Designing an antibody Fv against a Caudoviricetes helix-turn-helix protein

The target was a helix-turn-helix DNA binding domain protein from Caudoviricetes: MTTKIPAPRIPLSPLTAIENFLDVWGDPHLLYDIAGQLTCREFEALADLMLSLGADPGTVAEFEEAHASQDECGDMHCQCEHEECIKEREV

The starting Fv, with its heavy and light chains each numbered sequentially: VH: EVQLVQSGAEVKKPGESLKISCKGSGYSSRNSYIGWVRQMPGKGLEWMGIIQPGSGDARYSPSFQGQVTISADKSITTAYLQWSSLKASDTAMYYCARSIVPYAYRYWGQGTLVTVSS VL: DIVMTQTPLSSPVTLGQPASISCRSSQSPAEYLGITLFSWLQQRPGQPPRLLIYDVSDRNSGVPDRFSGSGAGTDFTLKISRVEAEDVGVYYCMQKQGYITTFGGGTKVEIK

Backbone model:
Amino acid sequence: MTTKIPAPRIPLSPLTAIENFLDVWGDPHLLYDIAGQLTCREFEALADLMLSLGADPGTVAEFEEAHASQDECGDMHCQCEHEECIKEREV
Amino acid sequence: EVQLVQSGAEVKKPGESLKISCKGSGYSSRNSYIGWVRQMPGKGLEWMGIIQPGSGDARYSPSFQGQVTISADKSITTAYLQWSSLKASDTAMYYCARSIVPYAYRYWGQGTLVTVSS
Amino acid sequence: DIVMTQTPLSSPVTLGQPASISCRSSQSPAEYLGITLFSWLQQRPGQPPRLLIYDVSDRNSGVPDRFSGSGAGTDFTLKISRVEAEDVGVYYCMQKQGYITTFGGGTKVEIK
Repeated sequence: MTTKIPAPRIPLSPLTAIENFLDVWGDPHLLYDIAGQLTCREFEALADLMLSLGADPGTVAEFEEAHASQDECGDMHCQCEHEECIKEREV
Repeated sequence: EVQLVQSGAEVKKPGESLKISCKGSGYSSRNSYIGWVRQMPGKGLEWMGIIQPGSGDARYSPSFQGQVTISADKSITTAYLQWSSLKASDTAMYYCARSIVPYAYRYWGQGTLVTVSS
Repeated sequence: DIVMTQTPLSSPVTLGQPASISCRSSQSPAEYLGITLFSWLQQRPGQPPRLLIYDVSDRNSGVPDRFSGSGAGTDFTLKISRVEAEDVGVYYCMQKQGYITTFGGGTKVEIK
């Protein structure tokens, strides 16, 4: 039996990829649920990409507010002192 | 399975008001726009305007500015097209279509036939 | 104001033969992130419009490969390589400039 290498993921056309991304990542409930799980770097990269692709600025602002309020330990550049994130990094 | 379901056919008299609806389902994104398109009997497509349901911001074709009102319900994915005083010349099929910013209209409603006659 | 002129207005075609539809615009379509905001719609008799081609030449999901789009600048073409009975309908070119949408006048394809 030969081991098959999985086929590479075939990229969508640029328009379809952007539309799919904005359609998924425009859901306020998804954004609220994930906001506290992102580091500041992860949040900034994602929020900046959303805005660059034409996402609704009001939705991204709500996402930012949720991130700031939920992610006490997601700001690695501000030397986050939240003990739970420090403990997870030490694993 | 994005779907746009429009309200049923309407038969009205000149001078009456009317509000028709376009309800989207199968998506939760706020990054979409709902456009309204008129097709008079035997004629082509005419763009009337567009709304972003989340913000309520509506923009109109110059030909329809002041003739209709486009609105949306922010708590659901429903857009509306409204006349305060119908004219016989408003007799047409009206379609809604979903556009993700600033892209093609991929999804279309089934149409709402509006007949205005005395 | 943008004007989009389609030719011909009517295209009667024998089954299995090609059809070609032209759209000339008074202004080049907008581009967004390398995407040309020019599309073709199909409206079968008694049905709503459906998206056929986007970004000048890209087929929408479920559109047969006998449909092809091409063009640049202000001149665009939709071709049907072998017309089938189900291809009867009206075809519209469409462009977007920001949120403003402009349609061509339509081209009726019918079986002769």

All structures and changes in binding described here were computed, not measured.

1. The first step combined heavy S28I, I100M and V101I. In CDR-H1, S28 rested against target D27. In CDR-H3, I100 lay across target E19, L22 and D23, while V101 grazed target L22, L53 and G54. The variant was predicted to associate less readily than the running best, which remained the starting design. It had no reliable modelled pose, so contacts could not explain the loss.

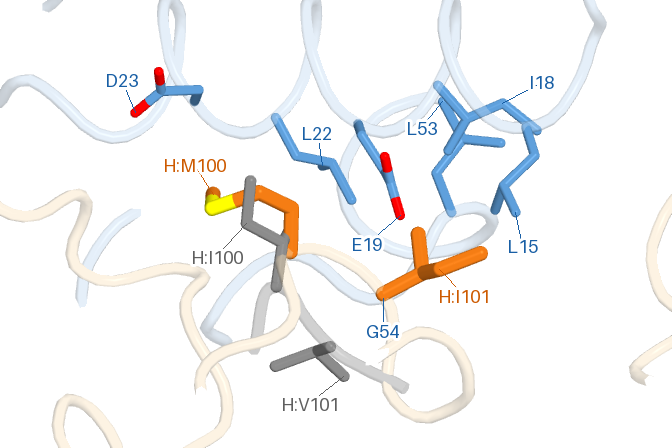
Heavy I100M and V101I near target E19, L22, D23 and L53, with old side chains in gray, new ones in orange and target residues in blue. Dashes in these pictures mark polar contacts in a single prediction; the text goes by what most predictions agree on, which may be fewer bonds.

2. Next came heavy R30N, heavy G54S and light L37I. Only R30, in CDR-H1, had steady contacts: a backbone-to-backbone hydrogen bond with target G26 and packing against target P28. The predicted verdict was essentially unchanged binding, and the mutations were not kept. Heavy N30 preserved both contacts and also reached target T59. A bond between backbones needs no particular side chain, which may be why the swap was tolerated.

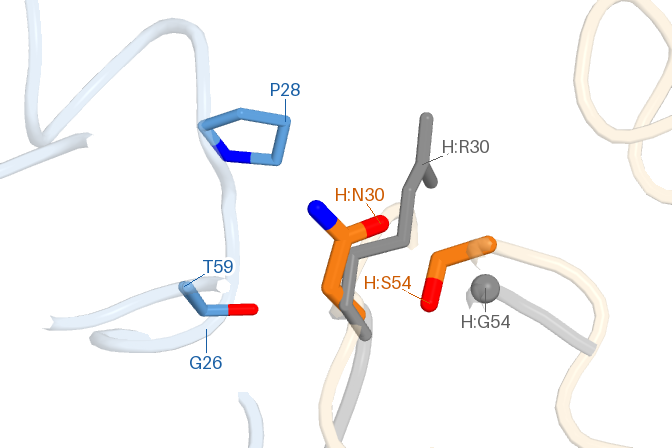
Heavy R30N and G54S, with target G26, P28 and T59.

3. Heavy R30Y and V101M replaced the arginine beside target G26 and P28 and the valine that brushed target L22, L53 and G54. The prediction was a poorer binder than the running best. No dependable pose emerged, leaving it unclear whether the aromatic ring, the longer methionine or both were responsible.

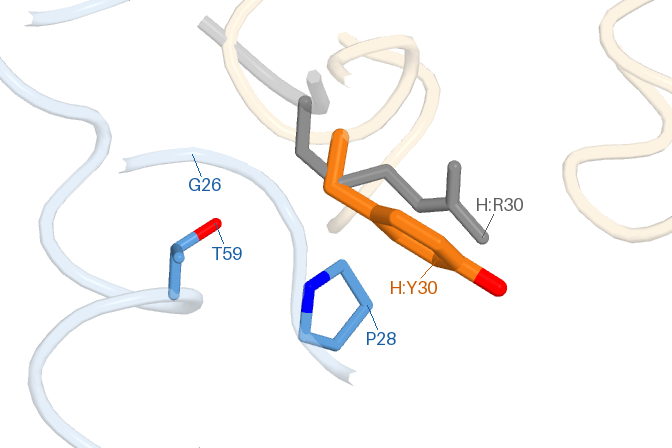
Heavy R30Y beside target G26, P28 and T59.

4. This step made heavy N31M, Q52Y and R106K. N31 hydrogen-bonded to the backbone of target L22 and D56, Q52 in CDR-H2 leaned on target D56, and R106 in CDR-H3 formed a salt bridge with target E19. The variant was expected to bind less readily than the running best. It could not be placed with confidence. Methionine lacks asparagine's hydrogen-bonding amide, a plausible cost, though the three mutations could not be separated.

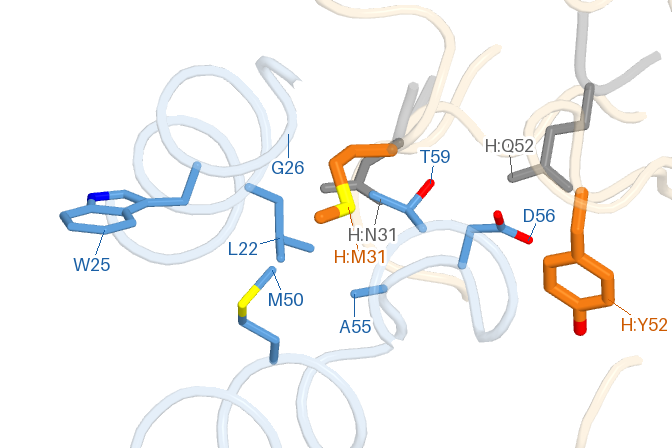
Heavy N31M and Q52Y among target L22, W25, A55 and D56.

5. Heavy S28T, N31R and V101I changed the serine against target D27, the asparagine bonded to the backbone of target L22 and D56, and the valine skimming target L53 and G54. The computed verdict was reduced binding. There was no trustworthy pose to inspect, so it is only a guess that arginine was too long for the asparagine's site.

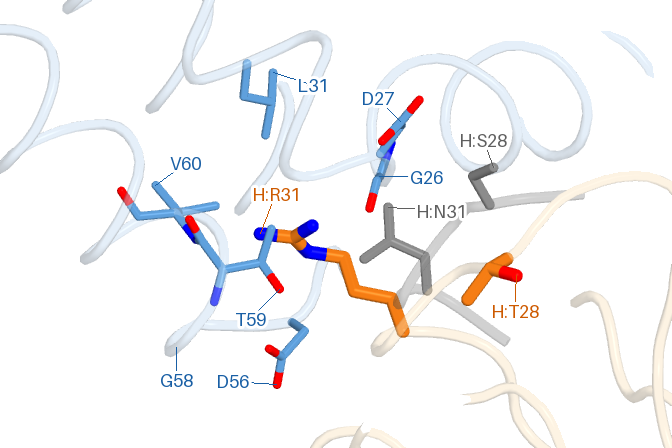
Heavy N31R and S28T, laid onto the earlier design's pose, near target G26, D27, D56 and T59.

6. Heavy S28T was then joined by heavy R30T and A104G. S28 and R30 lined the target stretch from G26 to P28, and A104 in CDR-H3 only just reached target E19. The model made this a likely poorer binder than the running best. Its placement was uncertain, and no contact could be singled out as the cause.

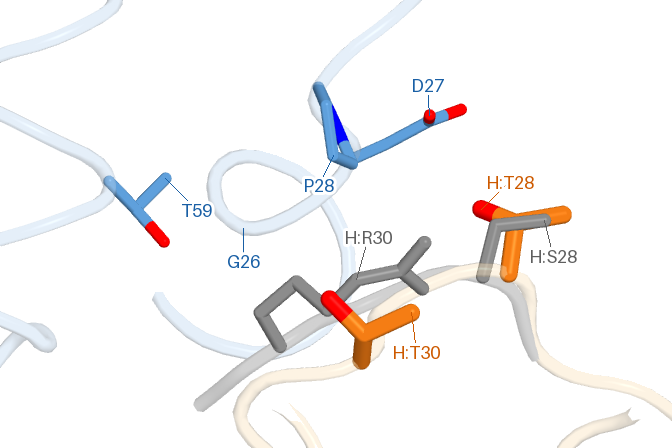
Heavy R30T and S28T, laid onto the earlier design's pose, beside target G26, D27 and P28.

7. Heavy S28T, Q52R and I100M touched all three heavy CDRs, where the old residues met target D27, target D56 and the target patch of E19, L22 and D23, respectively. The variant was predicted to associate more readily and became the running best, with all three mutations carried forward. T28 and M100 kept their predecessors' contacts, while R52 added a hydrogen bond to the backbone of target G54. Arginine's reach and positive charge may suit this loop, which carries the acidic target D56, but its contribution was not isolated.

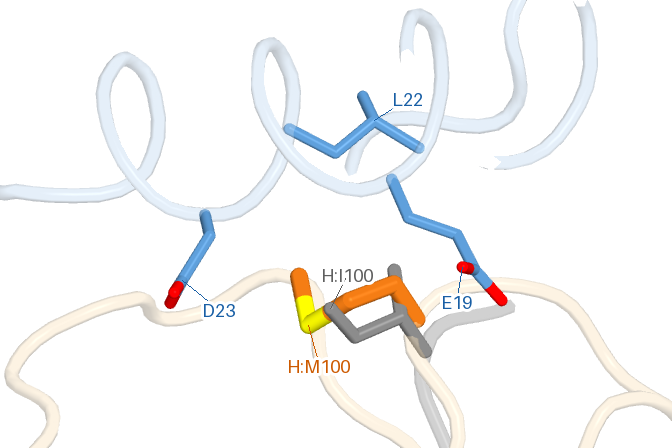
Heavy I100M against target E19, L22 and D23.

8. Heavy Y103F and light Y54P replaced two tyrosines that both leaned on target L15. The light one, a framework residue, also hydrogen-bonded to target S13 and T16. The predicted verdict was greatly improved binding, and both mutations entered the running best. Heavy F103 had no steady contact and light P54 merely grazed target L15. Elsewhere, heavy V101 now met target E19, light Y32 met target I18 and light D55 met target L15, although light L33 eased off target L53. Trimming the tyrosines may have let their neighbours settle against the target helix.

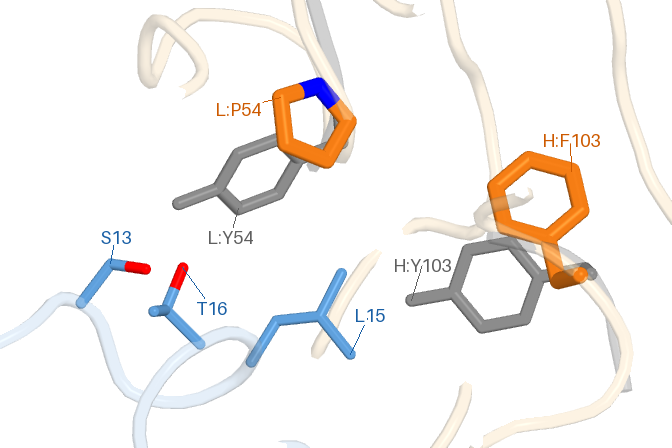
Light Y54P and heavy Y103F near target S13, L15 and T16.

9. Heavy T28Y, R98L and A104Y followed. T28 by now hydrogen-bonded to target D27, R98 in CDR-H3 formed a salt bridge with target D23, and A104 lightly touched target L15 and E19. This was predicted to be a far poorer binder than the running best. No reliable pose was found. Two bulky rings in place of small residues might have crowded the interface, and leucine removed a positive charge near an acidic surface.

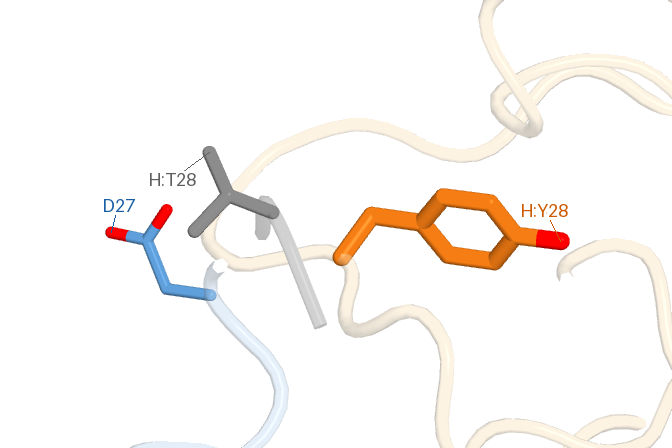
Heavy T28Y beside target D27.

10. Heavy R106N was paired with light D58K. R106 held target E19 in a salt bridge and hydrogen-bonded to target T16, whereas D58 in CDR-L2 scarcely reached target S13. The variant was expected to associate far less readily than the running best. Its pose was unresolved, but a short, neutral asparagine cannot form that salt bridge, which may account for part of the drop.

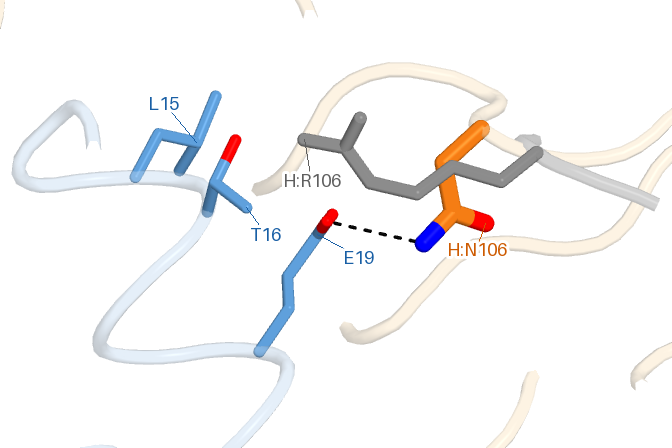
Heavy R106N near target L15, T16 and E19.

11. Heavy V101S and light I35Y altered two aliphatic residues: V101 sat against target E19, and I35 in CDR-L1 covered target P14 and L15. The computed verdict was sharply reduced binding. Light Y35 kept the same partners, but heavy S101 only skimmed target L22 and L53. Heavy F103 gained contact with target L15, I18 and E19, while heavy R106 lost its packing against target E19. CDR-H3 may have rearranged unfavorably, a reminder that new contacts need not mean a better design.

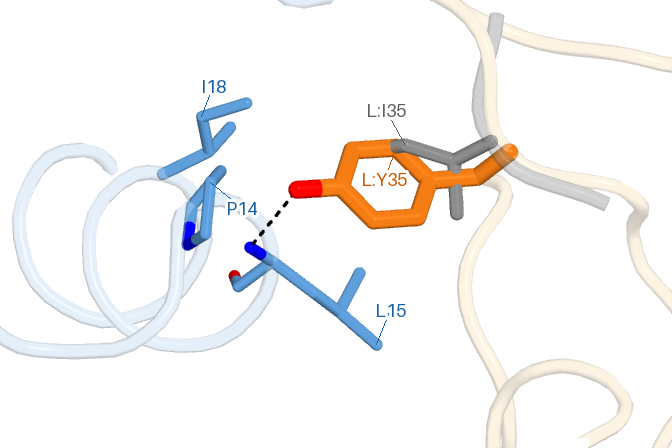
Light I35Y against target P14, L15 and I18.

12. This step tried heavy N31I, Y33H and R106N. N31 bonded to the backbone of target L22 and D56, Y33 in CDR-H1 brushed target G54, and R106 engaged target T16 and E19. The prediction was a much poorer binder than the running best. The model gave no firm pose, though giving up two polar anchors at once was a plausible cause.

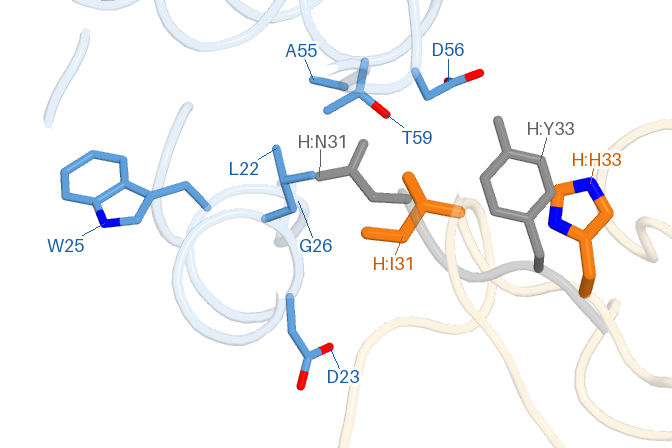
Heavy N31I and Y33H near target L22, G26, A55 and D56.

13. Heavy R98K and light L33H changed the arginine paired with target D23 and a CDR-L1 leucine in marginal contact with target I18, S52 and L53. The variant was predicted to bind more readily, and both mutations joined the running best. Light H33 hydrogen-bonded to the backbone of target S52 and nestled against target S52 and L53. Heavy K98 made no steady contact, heavy T28 let go of target D27, and heavy V101 left target E19. Histidine's ability to both pack and hydrogen-bond may have outweighed those losses.

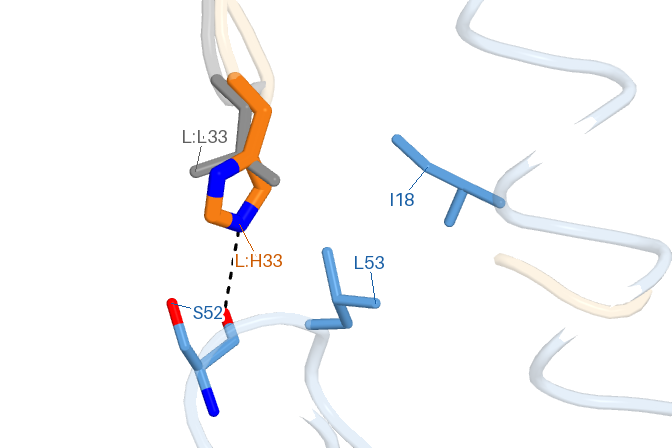
Light L33H beside target I18, S52 and L53.

14. Heavy R30T came with the reversion light H33L. R30 contacted target G26, P28 and T59, and H33 held target S52 and L53. The predicted verdict was reduced binding. Heavy T30 retained the arginine's contacts and added a hydrogen bond to the backbone of target G26, while light L33 only grazed target I18 and L53. Losing the histidine's grip therefore seemed the likelier cause.

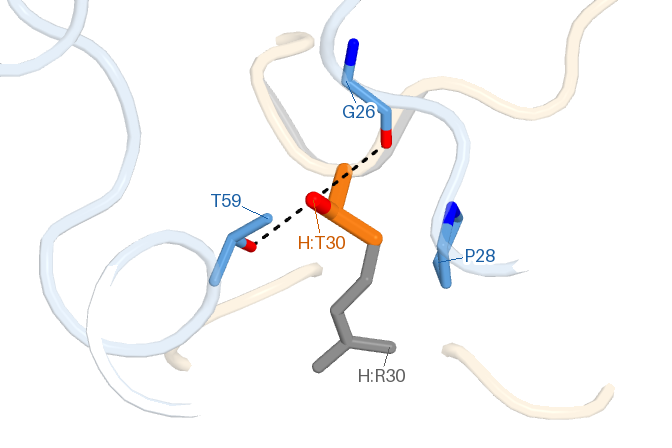
Heavy R30T with target G26, P28 and T59.

15. Light Y32L and D58Q were tried together. Y32 in CDR-L1 lay against target I18 and L53 and hydrogen-bonded to the latter's backbone, while D58 hovered at the edge of target S13. The model pointed to a poorer binder than the running best. Light L32 had no steady contact. Light Q58 gained a hydrogen bond to target S13, and heavy V101 and light H33 picked up some packing, but these apparently could not replace the tyrosine's ring and hydroxyl.

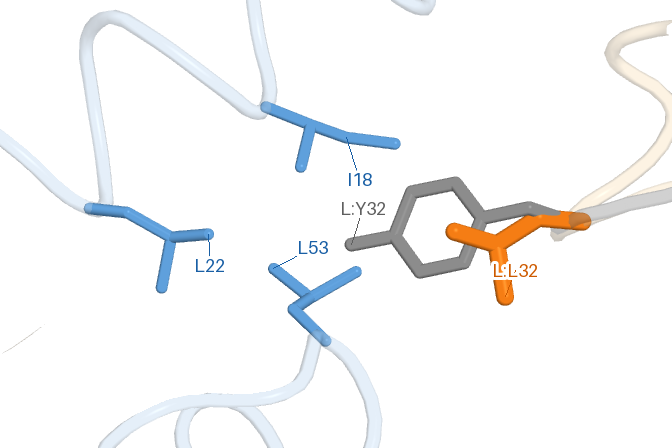
Light Y32L near target I18, L22 and L53.

16. Heavy N31Q and M100R lengthened the amide bonded to the backbone of target L22 and D56 and put a charge where methionine covered target E19, L22 and D23. The variant was predicted to associate far less readily than the running best. Heavy Q31 bonded to target G54 in place of L22, and heavy S29 also lost its bond to target L22. Heavy R100 gained a salt bridge with target D23 but no longer touched target L22. The loosened hold on that leucine probably cost more than new charge pairing returned.

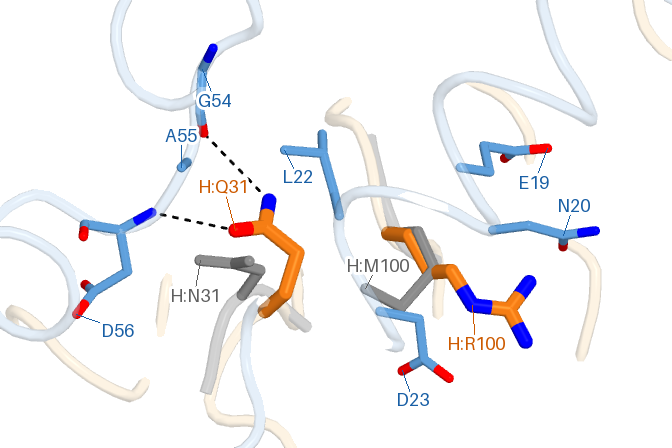
Heavy N31Q and M100R among target E19, L22, D23, G54 and D56.

17. Heavy R52Q and light H33L restored two starting residues. R52 bonded to the backbone of target G54 and lay along target A55 and D56, and H33 bonded to the backbone of target S52. The computed verdict was greatly reduced binding. Both bonds vanished, leaving heavy Q52 against target D56 and light L33 in faint contact with target I18 and L53. The drop exceeded that in step 14, which shared H33L, suggesting that heavy R52 mattered in its own right.

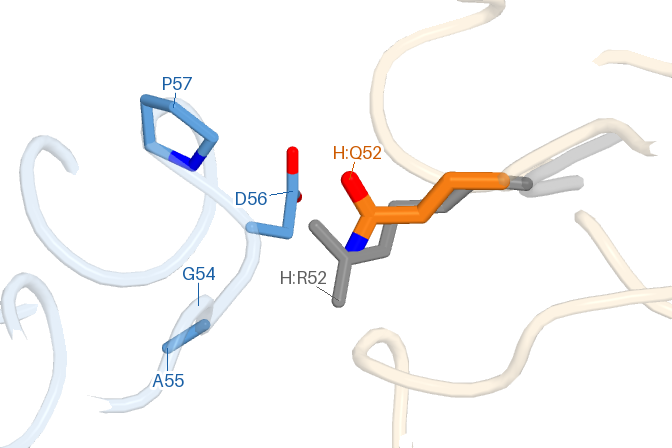
Heavy R52Q beside target G54, A55, D56 and P57.

The best design overall came from step 13 and was predicted to bind far better than the start, with a confidently modelled interface. It carried heavy S28T, Q52R, R98K, I100M and Y103F, plus light L33H and Y54P.

Its sequence: VH: EVQLVQSGAEVKKPGESLKISCKGSGYTSRNSYIGWVRQMPGKGLEWMGIIRPGSGDARYSPSFQGQVTISADKSITTAYLQWSSLKASDTAMYYCAKSMVPFAYRYWGQGTLVTVSS VL: DIVMTQTPLSSPVTLGQPASISCRSSQSPAEYHGITLFSWLQQRPGQPPRLLIPDVSDRNSGVPDRFSGSGAGTDFTLKISRVEAEDVGVYYCMQKQGYITTFGGGTKVEIK

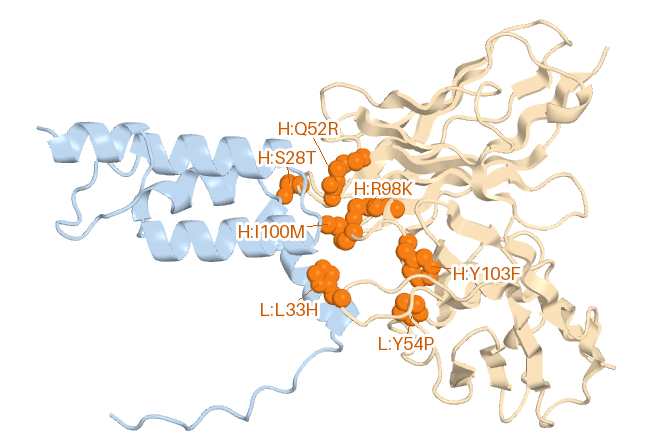
The final complex, with the target in pale blue, the binder in pale orange and side chains that differ from the start as orange spheres.

Against this target, the predictions favored hydrogen bonds to exposed backbone. Heavy S29 and N31 supplied short polar side chains at target L22, with N31 also reaching target D56. A long arginine at heavy 52 reached target G54, and the polar rings of light Y32 and H33 held target L53 and S52. Heavy position 30 bonded to target G26 through its own backbone and tolerated asparagine.

Along the target helix from P14 to D23, the favored design placed a nonpolar side chain at heavy 100 over target L22 and an arginine at heavy 106 against target E19. The modestly sized light I35, P54 and D55 surrounded target L15. The salt bridge from heavy 98 to target D23 appeared dispensable.

The predictions went against every variant that replaced heavy N31, V101 or R106, or light Y32, and against those with arginine at heavy 100 or tyrosine at heavy 28, 30 or 104 or light 35. Because mutations always came in groups, these are cautions about each position, not proof of its individual effect.